Designing a minibinder against an mRNA interferase

The target is an mRNA interferase from the Terrabacteria group, possibly a single domain of it: MIRRGDIHSVNLDPTRGSEANKRRPAVIVSNNEANATATRLGRGVITVVPVTSNIERIYPFQVLLAAVDTGLDRNSKAQAEQIRSIAVERVGARLGVVPNAIMLEIDEALRLHLGL

The starting binder is: NNHNLSPEERRSIRRRIEEYSEAISILEAQIKRVEKEGDSEQQRREKAMYERQLQRRKRMKEELEAML

Predicted complex (target, then binder):
């Protein structure tokens, strides 16, 4: 089950090869009707916001994700400016969840970055 | 103060406080950076986003500190 606000391991590099095993945490941001359809069909896209543990700098369109809040193993940030669509097959295991209050911060970051 | 906490539970709570303290320090630094860049409407919006994140993490840290 893929739901908005969950954090999944995702394969952001579509190229093949063993060196292309760069899996990253990402926050699911596509709506749940779309997520359910893609999962049921085994085809389609899921929209995600990538997560990184590099938090030396936090830009205004990025949201700090505390490990204690999310189930991640270290403090990280959601990078709203890196929003992207990926094939549903690239979505792996669930690593955690973003609390609703923090998802509202991600919503604001997306609006800021996207000019909405 | 909760006297029912084991030493392991107290250590875990202190580690969580440390995680929030790191987040708070980073956000405070970003607010200072935005303030130095100017005072445009865009910069005020950016500062407000950091401040909302900062205040939420401060509240969560205070709640953890109250458990010790």
């Amino acid at each position: 089950m893929i739901r908005r606000g969950d954090i999944h391991s995702v394969n952001l590099d579509p190229t093949r090869g063993s060196e292309a095993n760069k899996r990253r945490p990402a926050v699911i941001v596509s709506n749940n009707e779309a997520n359910a359809t893609a999962t049921r069909l085994g085809r389609g896209v899921i929209t995600v916001v990538p997560v990184t543990s590099n938090i030396e700098r936090i830009y205004p369109f990025q949201v700090l994700l505390a490990a204690v809040d999310t189930g991640l193993d270290r403090n990280s940030k959601a990078q709203a400016e890196q929003i992207r669509s990926i094939a549903v097959e690239r979505v792996g295991a669930r690593l955690g969840v973003v609390p609703n209050a923090i998802m509202l911060e991600i919503d604001e970051a997306l609006r800021l970055h996207l000019g909405l | 103060n909760n006297h029912n906490l084991s030493p392991e539970e107290r250590r875990s709570i202190r580690r969580r406080i440390e995680e929030y303290s790191e987040a708070i320090s980073i956000l405070e630094a970003q607010i200072k950076r935005v303030e130095k860049e100017g005072d445009s409407e865009q910069q005020r919006r950016e500062k407000a986003m950091y401040e909302r994140q900062l205040q939420r993490r401060k509240r969560m840290k205070e709640e953890l500190e109250a458990m010790l």

All structures here are computed, and whether a swap helps, harms or preserves binding is likewise predicted rather than measured.

Round 1 gives the binder methionine in place of Glu19 and lysine in place of both Arg52 and Arg57. Once these swaps are made, the predicted interaction is undermined. Glu19, on the binder's first helix, originally hydrogen-bonds to target Val68 and Asn75. On the second helix, Arg52 pairs with target Glu108, while Arg57 pairs with Glu105 and bonds to the Leu64 backbone. Lysine keeps the charge but offers fewer hydrogen bonds. The variant cannot be placed reliably, so the cause is uncertain.

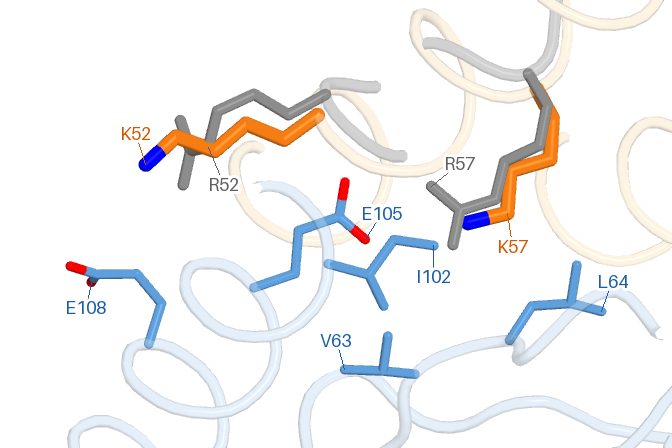
Lysine in place of binder Arg52 and Arg57 near target Leu64, Glu105 and Glu108, with old side chains gray, new ones orange and target residues blue. The close-ups each come from a single predicted structure, whose polar contacts are dashed; the text goes by what most predictions agree on, which may be fewer bonds.

Round 2 puts proline in place of Ala23, arginine in place of Gln30 and lysine in place of Arg56. This makes predicted binding much weaker. In the current lead, these positions meet target Leu64, Arg57 and Glu105, respectively. No dependable pose emerges, but proline could disrupt the first helix, and arginine at 30 would face the target's positive Arg57.

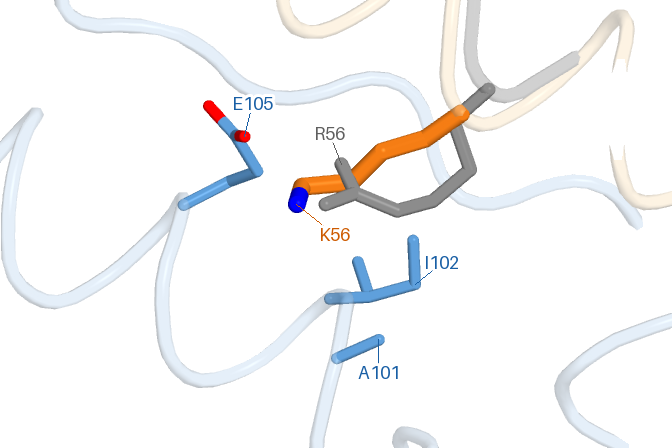
Lysine in place of binder Arg56, with target Ala101, Ile102 and Glu105.

Round 3 tries lysine in place of Ala29 and glutamate in place of Met60. The variant is predicted to bind more strongly than the current lead. Position 29 has no lasting target contact either way, and Glu60 gives up methionine's packing against target Asp69, so the contacts do not explain the gain. Both swaps are carried forward.

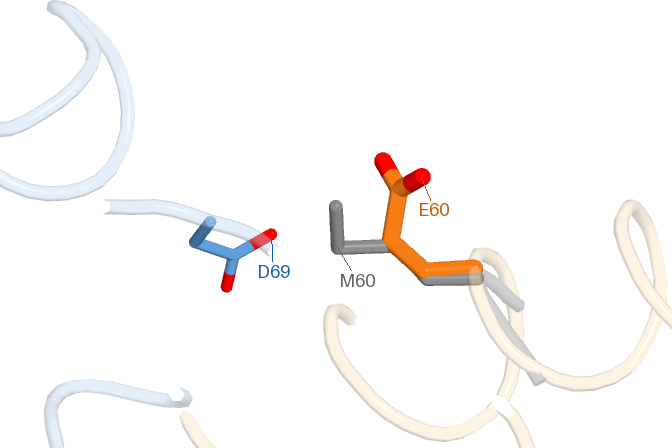
Glutamate in place of binder Met60, with target Asp69.

With isoleucine in place of Met49 and alanine in place of Arg57, round 4 shows far poorer predicted recognition of the target. Ile49 still reaches target Glu108 but no longer Ala109. Alanine cannot make the bonds to target Leu64 and Glu105, although binder Arg52 takes up a salt bridge to the latter. The second helix also loses contact with target Gln62 and Ala101, suggesting that the swaps together loosen its fit.

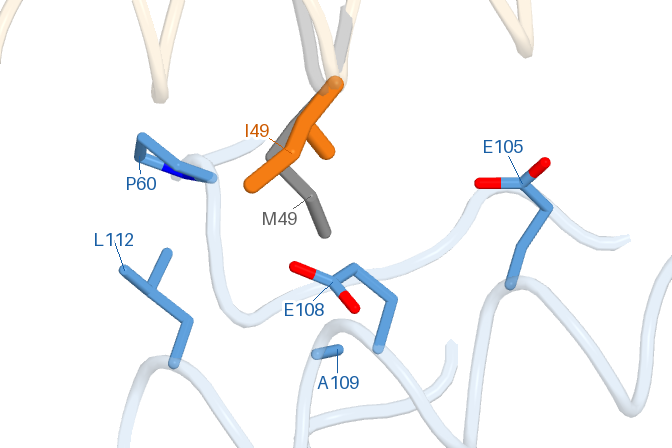
Isoleucine in place of binder Met49, with target Pro60, Glu108, Ala109 and Leu112.

In round 5 of our screen, leucine in place of Tyr50 is predicted to weaken binding sharply. The tyrosine lies against the target loop of Ile58, Tyr59 and Pro60 and hydrogen-bonds to the Ile58 backbone. Leucine reaches only Pro60, and binder Glu60 now sits near the like-charged target Asp69. The loop probably needs the broad ring, its hydroxyl or both.

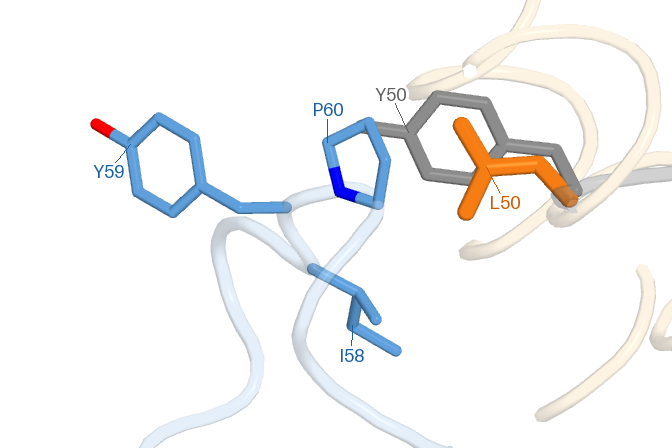
Leucine in place of binder Tyr50, with target Ile58, Tyr59 and Pro60.

Round 6 has arginine in place of Glu22, a mutant expected to bind far less avidly than the current lead. The glutamate hydrogen-bonds to target Asn75. A longer, oppositely charged side chain may be unable to do the same, though there is no trustworthy pose to confirm this.

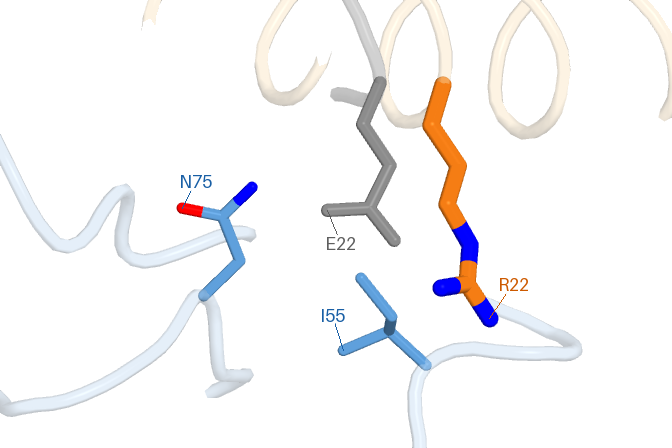
Arginine in place of binder Glu22, with target Ile55 and Asn75.

Round 7 combines tryptophan in place of Arg33, arginine in place of Tyr50 and asparagine in place of Arg52. Once they are in, the modelled interaction is badly undermined. In the current lead, Arg33 rests against target Arg57 despite their like charges, and Arg52 only grazes target Glu105. The variant's placement is unresolved. Losing the tyrosine could account for the result, given round 5, but the other swaps may contribute.

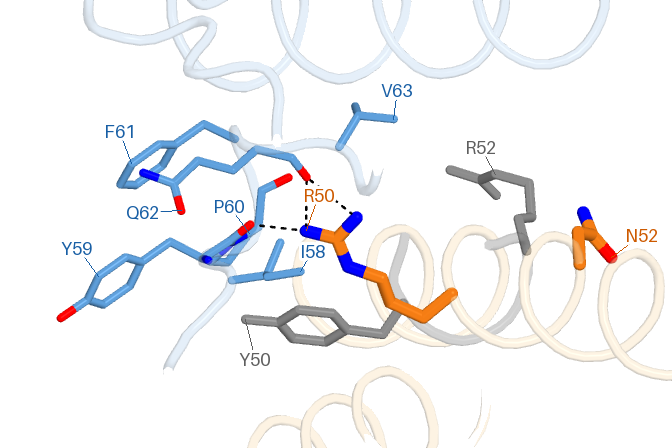
Arginine in place of binder Tyr50 and asparagine in place of Arg52, with target residues Ile58 through Val63.

Round 8 introduces leucine in place of Ala23, which makes predicted binding much stronger. Alanine touches only target Leu64, whereas leucine also reaches Ala66 and Asn75. Binder Leu27 now meets target Leu64 and Met49 meets Pro60, though Tyr20 stops packing against Asp69. The larger hydrophobic side chain appears to fill space that alanine leaves empty. This becomes the current lead.

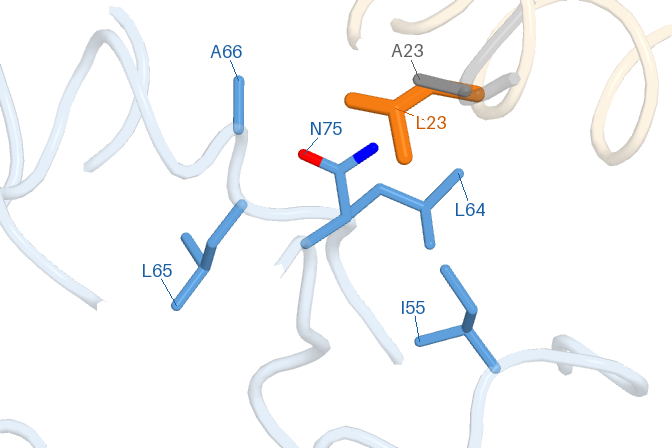
Leucine in place of binder Ala23, with target Leu64, Ala66 and Asn75.

Round 9 brings threonine in place of Glu19, methionine in place of Ile26 and glutamate in place of Arg33. The variant is expected to bind far more weakly than the current lead. Glu33 could in principle attract target Arg57, but the other swaps may disturb Glu19's bond to the target's Val68 backbone and Ile26's fit against Ile55, Ile58 and Leu64. Without a credible pose, the effects cannot be separated.

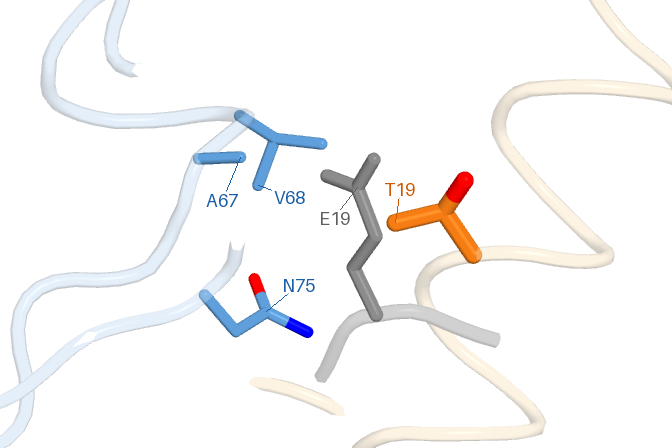
Threonine in place of binder Glu19, with target Ala67, Val68 and Asn75.

In round 10, with phenylalanine in place of Tyr20, predicted recognition is poorer. The ring still covers target Ala66 and Val68, but the hydrogen bond to Asp69 goes with the hydroxyl. Binder Arg57 switches its salt bridge from target Glu105 to Asp69, which apparently does not compensate.

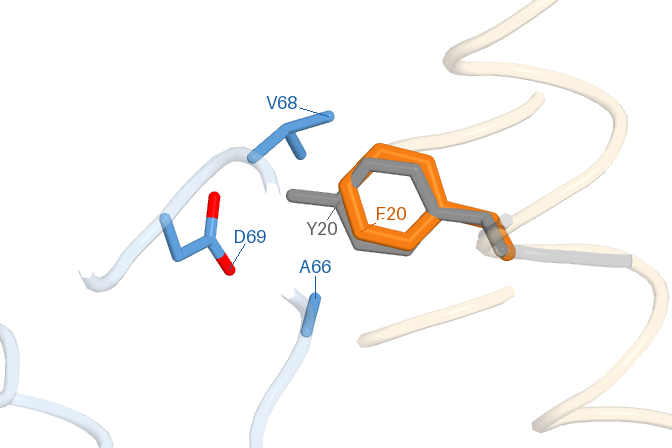
Phenylalanine in place of binder Tyr20, with target Ala66, Val68 and Asp69.

Round 11 screens phenylalanine in place of Leu23 and arginine in place of Glu46, which are predicted to weaken binding greatly. Phe23 touches the same target residues as leucine, and Arg46 keeps the contact with target Pro60 while adding a bond to the Ile58 backbone. Along the first helix, however, Glu19 loses its bond to target Asn75, Tyr20 leaves Ala66 and Ile26 leaves Ile58. The bulky ring may be prying this helix away, although Arg46 could share the blame.

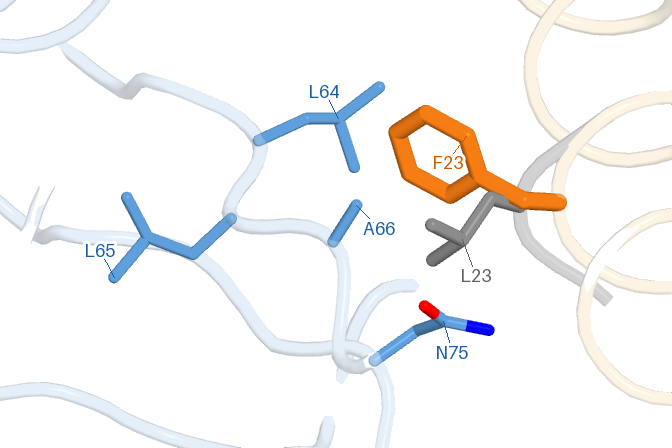
Phenylalanine in place of binder Leu23, with target Leu64, Ala66 and Asn75 and the old binder laid onto the new pose.

Round 12 uses phenylalanine in place of Glu46 and isoleucine in place of Gln53. This mutant is expected to bind much less avidly than the current lead. Glu46 sits against target Pro60, and Gln53 hydrogen-bonds to the strand backbone at target Gln62 and Leu64. Isoleucine's side chain cannot make such bonds, a plausible cost, though the model settles on no convincing pose.

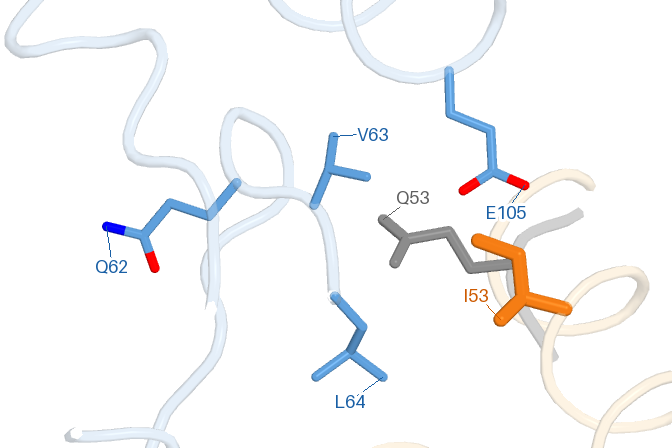
Isoleucine in place of binder Gln53, with target Gln62, Val63, Leu64 and Glu105.

Once round 13 puts asparagine in place of Tyr20, the predicted interaction is severely undermined. The small polar residue keeps no stable hold on the target, and nearby Glu19 and Glu22 lose their hydrogen bonds to target Val68 and Asn75. Compared with the milder loss for phenylalanine, this suggests that the ring seats this stretch of helix and the hydroxyl adds to its grip.

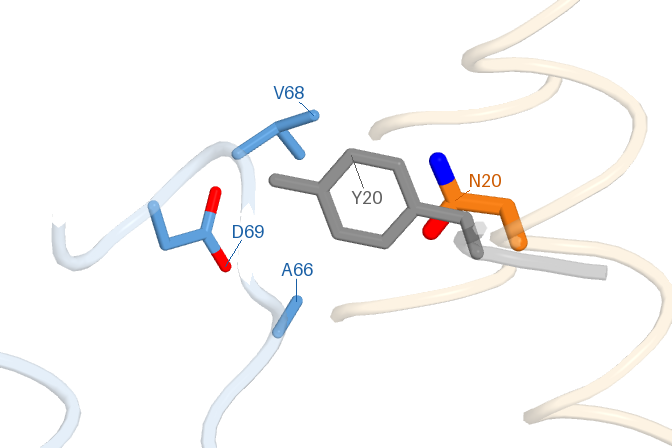
Asparagine in place of binder Tyr20, with target Ala66, Val68 and Asp69.

In round 14, leucine in place of Ile26 makes predicted binding weaker. Isoleucine nestles among target Ile55, Ile58 and Leu64, while leucine keeps only Ile55. The side chains are equal in size and similarly hydrophobic, so the position of the branch probably decides the fit.

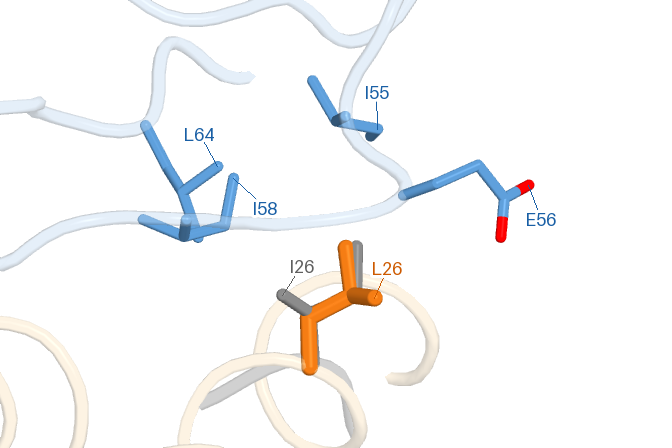
Leucine in place of binder Ile26, with target Ile55, Ile58 and Leu64.

Round 15 takes methionine in place of Leu27, histidine in place of Arg56 and leucine in place of Arg57. The variant is predicted to bind about as well as the current lead, which stays. Met27 keeps the contact with target Leu64, His56 shifts from Ala101 to Ile102, and Leu57 just brushes Leu64. Both replaced arginines lose their salt bridges to target Glu105, and Glu19 loses its hydrogen bonds, but Arg52 pairs with Glu105 and may partly compensate. Binder Arg57 is thus replaceable in some combinations, so the losses in rounds 1 and 4 cannot be pinned on it alone.

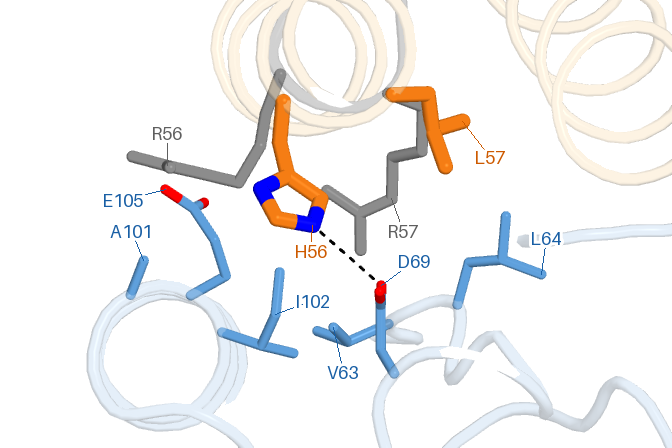
Histidine in place of binder Arg56 and leucine in place of Arg57, with target Leu64, Ala101, Ile102 and Glu105.

Round 16 sets glutamate in place of Gln30, aspartate in place of Glu46 and arginine in place of Gln53. In this variant, predicted recognition is better. Glu30 turns a hydrogen bond with target Arg57 into a salt bridge and bonds to the Ile58 backbone. Asp46 stays against target Pro60. Arg53 bonds to the backbone of target Pro60 and Gln62 and pairs with Glu105 and Glu108. Better charge matching is a likely reason, though no swap is tested alone. All three are kept.

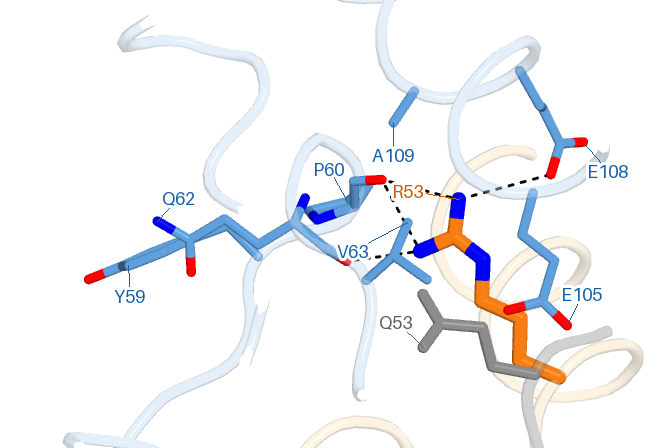
Arginine in place of binder Gln53, with target Pro60, Gln62, Glu105 and Glu108.

This is the best design overall, carrying Leu23, Lys29, Glu30, Asp46, Arg53 and Glu60. It has a confidently modelled interface and is predicted to bind far better than the starting binder.

Its sequence is: NNHNLSPEERRSIRRRIEEYSELISILEKEIKRVEKEGDSEQQRRDKAMYERRLQRRKREKEELEAML

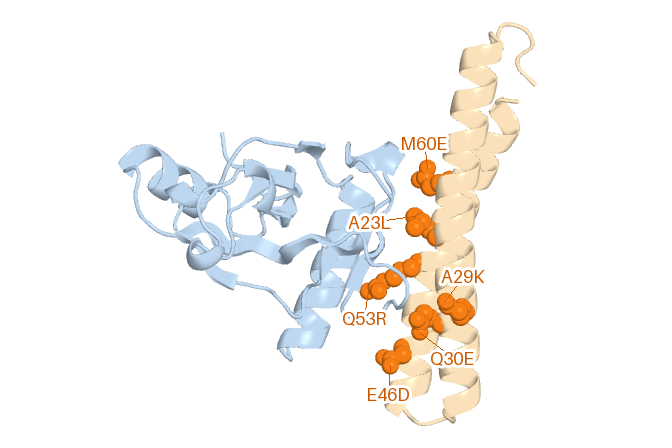
The final complex, with the target pale blue, the binder pale orange and side chains that differ from the start as orange spheres.

The predictions favor a binder with well-fitted hydrophobic residues on its first helix: leucine at 23 over target Leu64 and Ala66, and isoleucine at 26 among Ile55, Ile58 and Leu64. They favor tyrosines at 20 and 50, each supplying both a ring and a hydrogen bond, the former at target Ala66, Val68 and Asp69 and the latter along the Ile58 to Pro60 loop. Glutamate at 22 suits target Asn75. With less certainty, since these changes come together, they favor an acid at 30 facing target Arg57 and an arginine at 53 that reaches both the target backbone and the acidic Glu105 and Glu108. The arginines at 56 and 57 appear more negotiable.

The predictions argue against replacing either tyrosine with a smaller residue, reversing the charge at 22, altering the branching at 26 or returning to alanine at 23. Proline or phenylalanine at 23 and a nonpolar residue at 53 also look best avoided, though each is seen only alongside other swaps.